How does an antibody grip a helical surface where greasy methionine, leucine and alanine side chains lie among charged arginines, lysines and glutamates? It has to cover the nonpolar patches without stranding the charges beside them. The target here is prefoldin subunit 1 from Brassica, and the binder is an antibody Fv.

Target sequence: MADEATRTAFLEIQASMIDLTGKLKQVQTQMRNKEGDRKRAYLTLEELRPLPPHTNTYKSIEREFLLEPKTVLEGEQEQKLKDSEATIASLQEKALN

Starting design: VH: QVQLQESGPGLVAPSQSLSITCTVSGFRVKYNIFNWVRQPPGKGLEWLGMITSSGKTYYNSALKSRLSISKDNSKSQVFLKMNSLHTDDTARYYCARQFFFYFDYWGQGTTVTVSS VL: DIVLTQSPASLSASVGETVTITCRASGNINFFLAWYQQKQGKSPQLLVYYAEILEDGVPSRFSGSGSGTQYSLKINSLQPDDFGSYYCQHLVIHSSTFGGGTKLEIK

This is the structural model for those sequences.
Amino acid sequence: MADEATRTAFLEIQASMIDLTGKLKQVQTQMRNKEGDRKRAYLTLEELRPLPPHTNTYKSIEREFLLEPKTVLEGEQEQKLKDSEATIASLQEKALN
Amino acid sequence: QVQLQESGPGLVAPSQSLSITCTVSGFRVKYNIFNWVRQPPGKGLEWLGMITSSGKTYYNSALKSRLSISKDNSKSQVFLKMNSLHTDDTARYYCARQFFFYFDYWGQGTTVTVSS
Amino acid sequence: DIVLTQSPASLSASVGETVTITCRASGNINFFLAWYQQKQGKSPQLLVYYAEILEDGVPSRFSGSGSGTQYSLKINSLQPDDFGSYYCQHLVIHSSTFGGGTKLEIK
């Protein structure tokens, strides 16, 4: 009765618990990456905010820089900030409930 | 630049109340979870309580009757109040941001001494 | 309520040595454990989360391990800058607890 079938079921339960733990760690790592995105957007906005409205600003794309109006760059960063903040807050609320 | 900075009264008499303010920059208080932790001189860390992004509060059960945590999203501030102080409430008080299941940012702490 | 028991309470070691600090939980905490370093007169700083994931900027000579109720922080090739106290932490949905701490001193 405490035979091969019982041992196999126990090993399958352990494997499932290890897999679930791994998925939770992966989700947490992805959320840390999203927090990095939020922080970069915030810091970029802090650098842009004191500049005059018509200041030439450049957006880095791979190995090049593109001229982009300050107000457009600010709008892009503000949207990234809002999206990352909302995503993090929603997932934390779910994890805590 | 992310920063949490605590400010408090320094010296407080027994039986009085303690109020500490955590001023937050680098992220918005509205969307974040904050915790209060204290450390008596030469001793370890003791969790006091937390406030969620939606404003729900939870407390260390041993201290719950004396603690109140609140926040002001528009001022980027989180508050700790502790009533009925004893001399063994002397400690350095920290605020910390919670990210899921750990604290990734801590303030510098503020020392509160409870003495006659 | 989960109680975290750290050992040793204090530890003296030389630069270049490898040290291990342990944290035992009174019940299964399923990798929800963090390690913090607190240097003298400073605030705590996160080293490890989820028992084994290093925070950005933490040297790779730090490592966390463990499962269930038994967890460890290992510091390989101890450096002078590693002095201070180390705390483990478990956080559940609405509550947090810290281990009692381990003070690491240089010989």

All structures and binding outcomes below come from computation, and none from measurement. Binder residues carry H: or L: for the heavy or light chain, numbered sequentially along each, and target residues have no prefix. Each round modifies the parent, the best design so far.

Problem: How does H:F99→L + L:E55→M alter recognition of the target?

Solution: Recognition is predicted to worsen, so the parent stays. In CDR-H3, H:F99 rests against M31, R32 and E35, while L:E55 in CDR-L2 forms a salt bridge with R32. The variant cannot be placed reliably, and either the lost ring or the lost charge could be responsible.

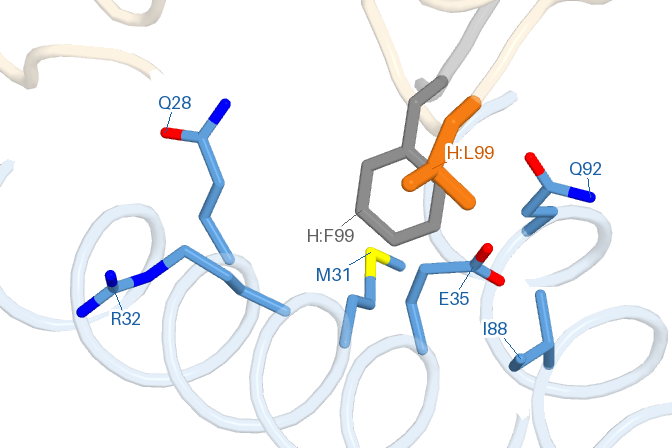
H:F99→L near M31, R32 and E35, with the old side chain gray, the new one orange and target residues blue. These views use one predicted model apiece and draw its polar contacts as dashes; the text follows the consensus of the predictions, so the two can differ.

Problem: Is the interaction likely to be reinforced by H:I33→V + H:F100→W + H:F101→L?

Solution: No, it is likely undermined. In the parent, H:I33 of CDR-H1 meets Q92, H:F101 meets A95, and H:F100 lies against M31, L91, Q92 and A95. All change size at once, and with no dependable model of the variant, the blame cannot be assigned.

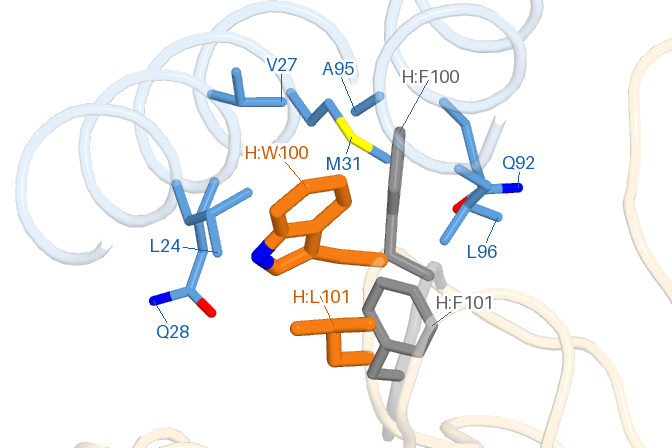
H:F100→W + H:F101→L near M31, Q92 and A95.

Problem: Does H:I33→L + H:F100→L help or hurt?

Solution: It hurts predicted binding, and the bound arrangement is again uncertain. Both positions remain hydrophobic, which suggests that shape matters as well as greasiness.

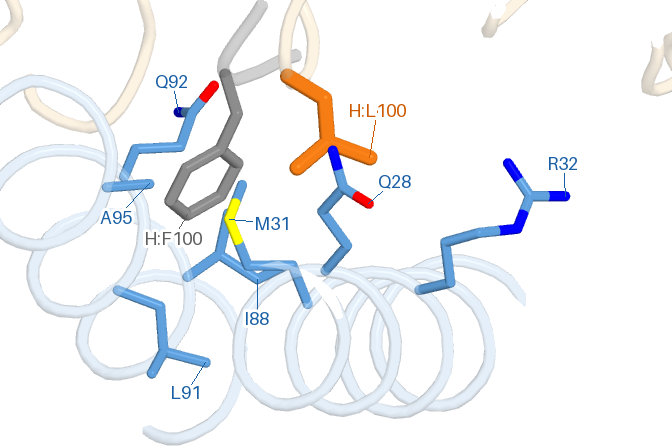
H:F100→L near M31, L91, Q92 and A95.

Problem: Which binds more tightly, the H:F101→R variant or the parent?

Solution: The variant is predicted to, and becomes the parent. The phenylalanine leans on A95, whereas the arginine only grazes A95 and L96, and L:I53 gains contact with Q28. These small changes do not clearly explain the gain.

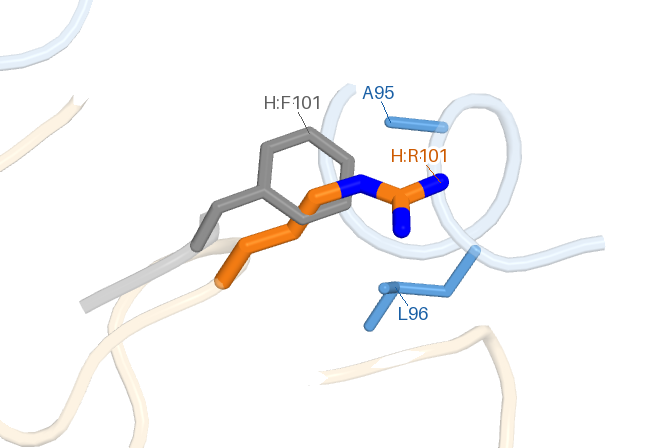
H:F101→R beside A95 and L96.

Problem: In which direction does H:G26→T + L:N30→A push binding?

Solution: Nowhere much, by prediction, so the parent stays. In CDR-H1, the backbone of H:G26 hydrogen-bonds to R38 and Y42. Threonine keeps the R38 bond and rests against Y42 instead. Light-chain position 30 has no lasting target contact in either form.

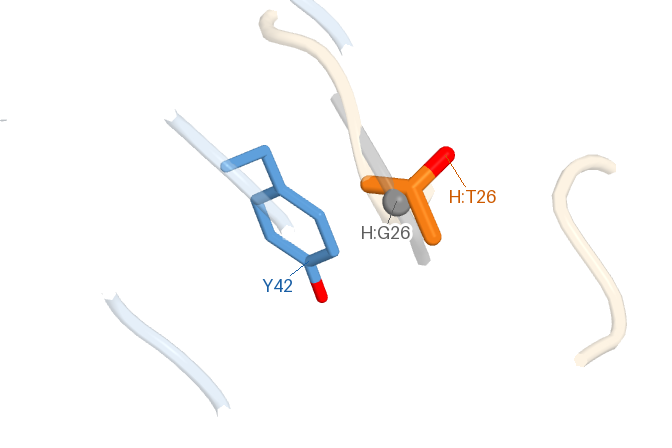
H:G26→T beside Y42.

Problem: Does the binder bind better with H:G26→T + H:R28→V + H:N32→Y?

Solution: Yes, far better in the prediction, and all three are carried forward. The salt bridge from H:R28 to E85 gives way to a valine that nestles against E85 and hydrogen-bonds to it through the backbone. H:N32 has no stable contact, but tyrosine hydrogen-bonds to E85 and lies against it and I88. H:T26 meets Y42, and H:Y31 gains A86 and A89. Since threonine made little difference in the previous round, the closer fit around E85 is the likelier cause.

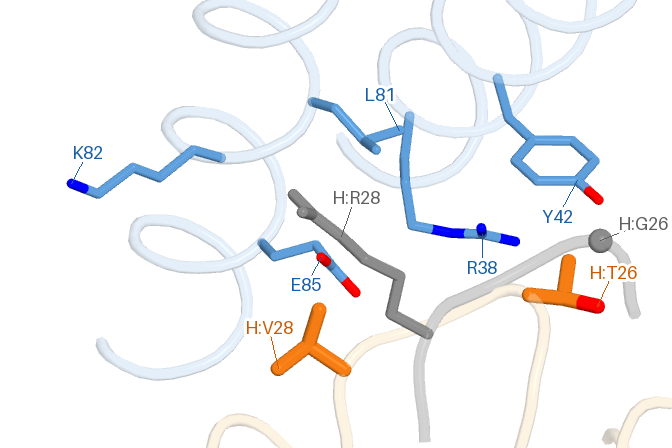
H:R28→V + H:G26→T near R38, Y42 and E85.

Problem: How does H:Y31→L alter recognition?

Solution: Predicted recognition worsens sharply. The tyrosine spreads over E85, A86 and A89, and the leucine variant finds no reliable placement. Small alanines leave a helix surface open, and a flat ring probably covers it better than a branched chain.

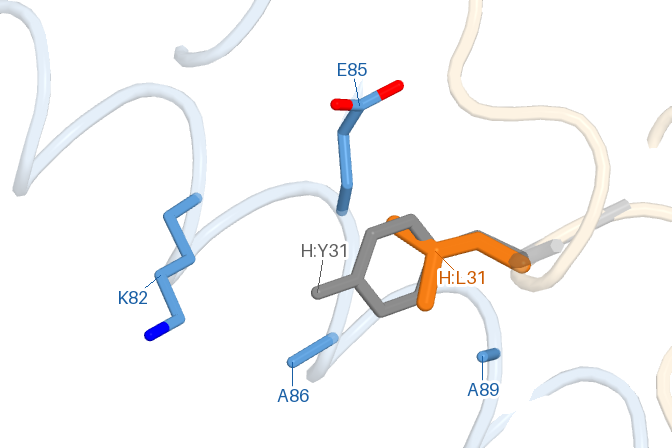
H:Y31→L laid onto the parent's pose, near E85, A86 and A89.

Problem: Is the interaction likely to be reinforced by H:Y32→N + L:I53→S?

Solution: No, it is likely weakened. Asparagine only brushes E85, giving up the tyrosine's hydrogen bond and its contact with I88. Serine loses a faint touch on Q28. The tyrosine looks the greater loss, although this pair does not isolate it.

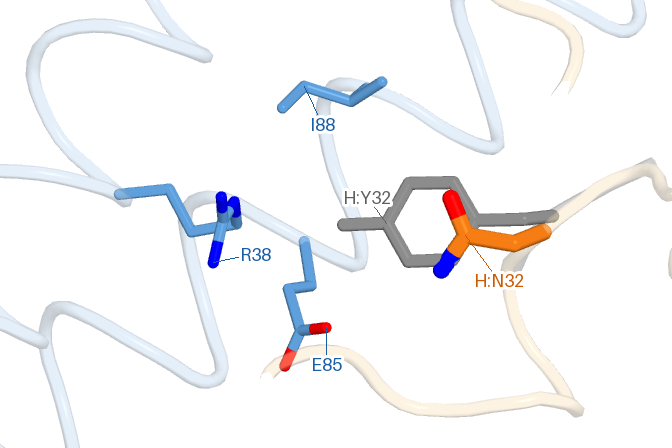
H:Y32→N near E85 and I88.

Problem: Does H:Y31→H + H:R101→V + L:Y49→N help or hurt?

Solution: It hurts predicted binding badly. Histidine keeps E85 and A89 but misses A86. Valine cannot make the hydrogen bond that H:R101 forms with the backbone of A95 in this parent. The framework residue L:Y49 lies against Q28 and R32 and hydrogen-bonds to R32, while asparagine merely skims Q28. Any of these losses may contribute.

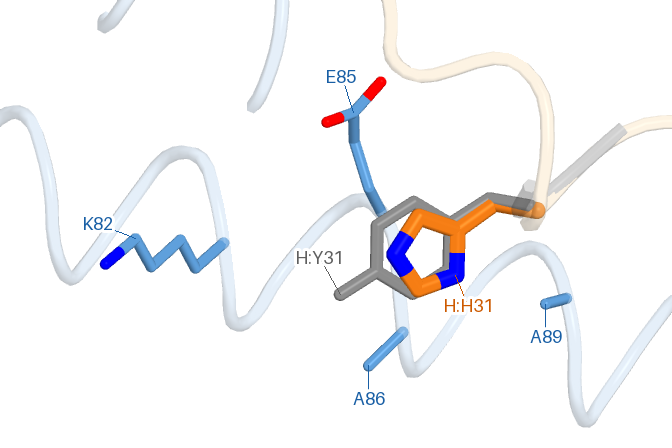
H:Y31→H near E85, A86 and A89.

Problem: Which binds more tightly, the H:F100→V variant or the parent?

Solution: The parent is predicted to. Its ring now spans L24, V27, Q28, M31 and A95. Valine keeps Q28, M31 and the backbone hydrogen bond to Q92, but loses the rest, so it appears too small to fill this largely nonpolar patch.

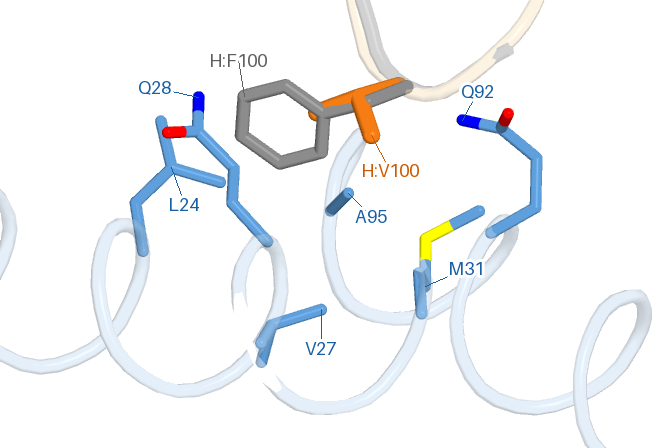
H:F100→V among L24, V27, Q28, M31 and A95.

Problem: In which direction does H:Y102→R push binding?

Solution: Steeply downward in the prediction, with no trustworthy bound structure. This CDR-H3 tyrosine only lightly touches Q28 and R32, so lost contact explains little. A positive charge beside R32 may be repelled, or the ring may support the loop.

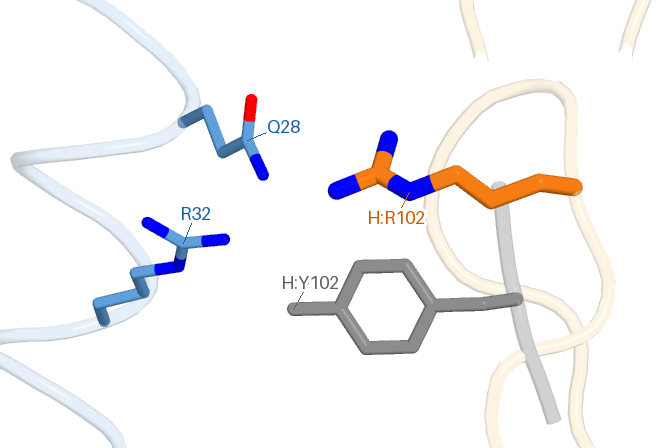
H:Y102→R beside Q28 and R32.

Problem: Does the binder bind better with H:Y31→F + H:F99→Y + L:F32→K?

Solution: No, it is predicted to bind far worse, and its placement is unresolved. The substitutions remove a hydroxyl near E85, add one where H:F99 meets M31 and I88, and put a charge where L:F32 of CDR-L1 covers L24. Their effects cannot be separated.

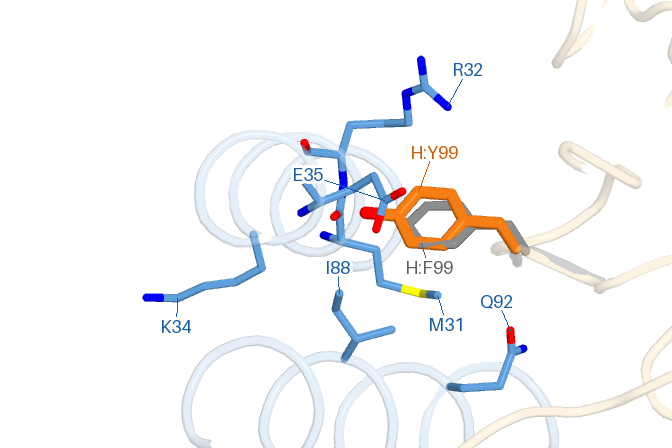
H:F99→Y laid onto the parent's pose, near M31, R32, E35 and I88.

Problem: How does H:R101→S alter recognition?

Solution: Recognition is predicted to suffer greatly. Serine hydrogen-bonds to Q28 in place of the A95 backbone, while H:F100 loses V27 and H:I33 loses L96. Arginine outperforms both phenylalanine and serine here, which suggests that the position needs length together with a hydrogen-bond donor.

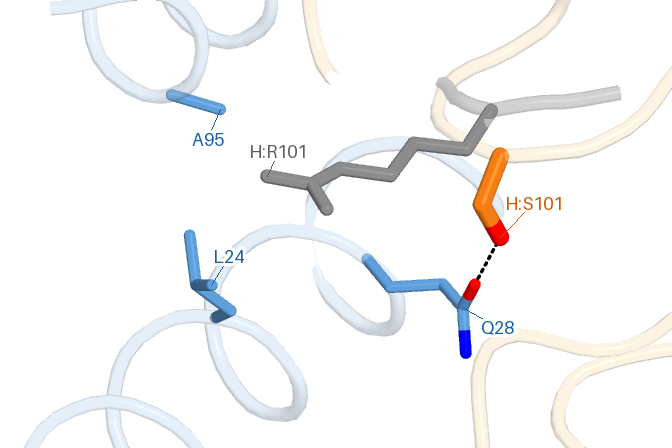
H:R101→S near Q28 and A95.

Problem: Is the interaction likely to be reinforced by H:K56→R + L:I93→K?

Solution: Yes, it is likely reinforced, and the pair joins the parent. Heavy-chain position 56, in CDR-H2, makes no lasting contact before or after. In CDR-L3, lysine touches L96 more lightly than isoleucine does. H:Y102 gains a hydrogen bond to Q28, but the substituted residues' own contacts leave the improvement unexplained.

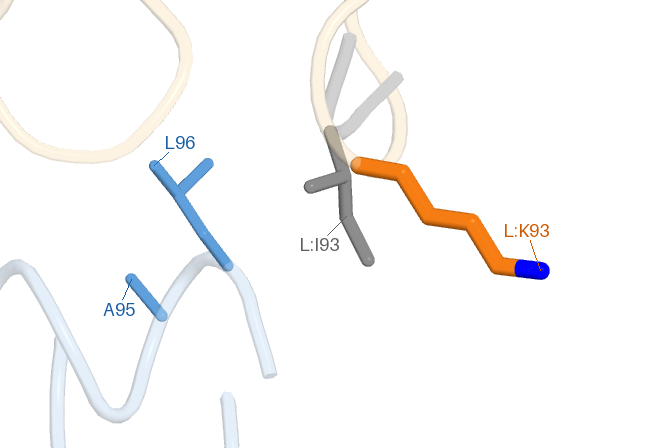
L:I93→K near A95 and L96.

Problem: Does H:F99→L + L:D56→Y help or hurt?

Solution: It hurts predicted binding severely. Leucine keeps M31, R32 and E35 but falls short of I88, and its neighbours H:F100 and H:R101 lose V27 and the A95 hydrogen bond. Tyrosine grazes R32 as aspartate does, without the complementary charge. Either substitution could be at fault.

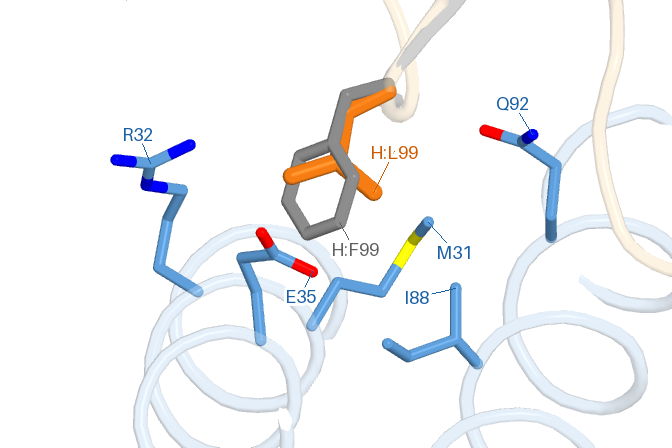
H:F99→L near M31, R32, E35 and I88.

Problem: Which binds more tightly, the H:R97→G variant or the parent?

Solution: The parent, by a wide predicted margin. H:R97, at the base of CDR-H3, forms a salt bridge with E35 despite the nearby positive R38. The glycine variant has no convincing placement, perhaps because it both removes that bridge and loosens the loop.

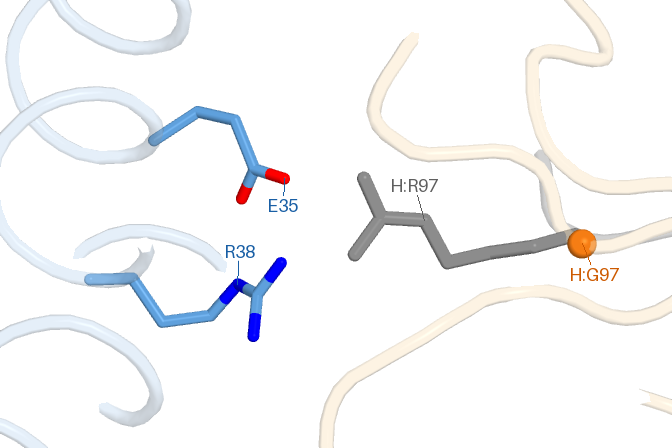
H:R97→G laid onto the parent's pose, near E35 and R38.

Problem: In which direction does H:Y105→L push binding?

Solution: Predicted binding stays about level, and the parent is kept. This CDR-H3 tyrosine only brushes E35, R38 and K39, and leucine makes no lasting contact, so the ring seems dispensable.

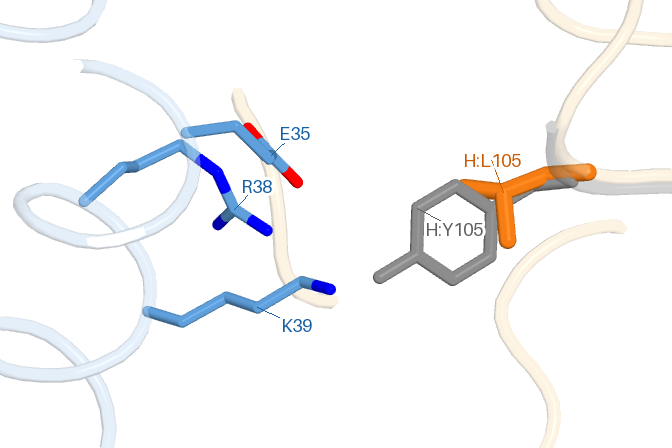
H:Y105→L near E35, R38 and K39.

The best design overall carries H:G26→T + H:R28→V + H:N32→Y + H:K56→R + H:F101→R + L:I93→K. It is predicted to bind far better than the start, with a confidently modelled interface.

Final design: VH: QVQLQESGPGLVAPSQSLSITCTVSTFVVKYYIFNWVRQPPGKGLEWLGMITSSGRTYYNSALKSRLSISKDNSKSQVFLKMNSLHTDDTARYYCARQFFRYFDYWGQGTTVTVSS VL: DIVLTQSPASLSASVGETVTITCRASGNINFFLAWYQQKQGKSPQLLVYYAEILEDGVPSRFSGSGSGTQYSLKINSLQPDDFGSYYCQHLVKHSSTFGGGTKLEIK

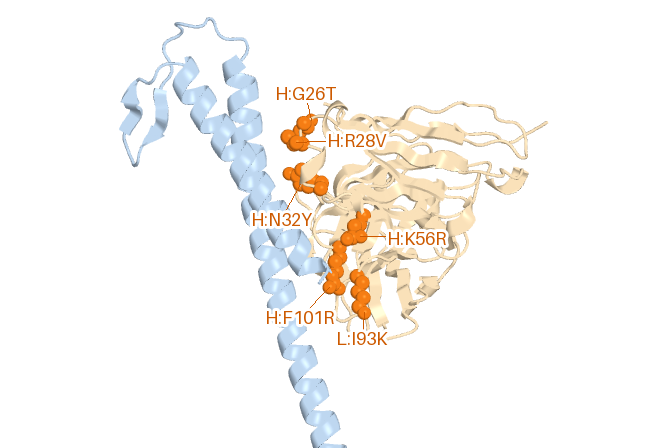
The final complex, with the target pale blue, the binder pale orange and side chains that differ from the start as orange spheres.

For this target, the predictions favor aromatic rings over the helix surfaces: H:F100 on the patch around V27 and M31, and H:Y31 across E85, A86 and A89. They also favor H:F99 between M31 and I88, and H:V28 and H:Y32 around E85, though these are only tested in combinations. Polar support comes from H:R97 pairing with E35, H:R101 reaching the A95 backbone, and H:Y102 meeting Q28, with L:Y49 and L:E55 engaging R32.

They disfavor trading the rings at H:Y31 and H:F100 for smaller aliphatic side chains, shortening H:R97 or H:R101, and placing arginine at H:Y102, beside R32. A peripheral position such as H:Y105 leaves more freedom.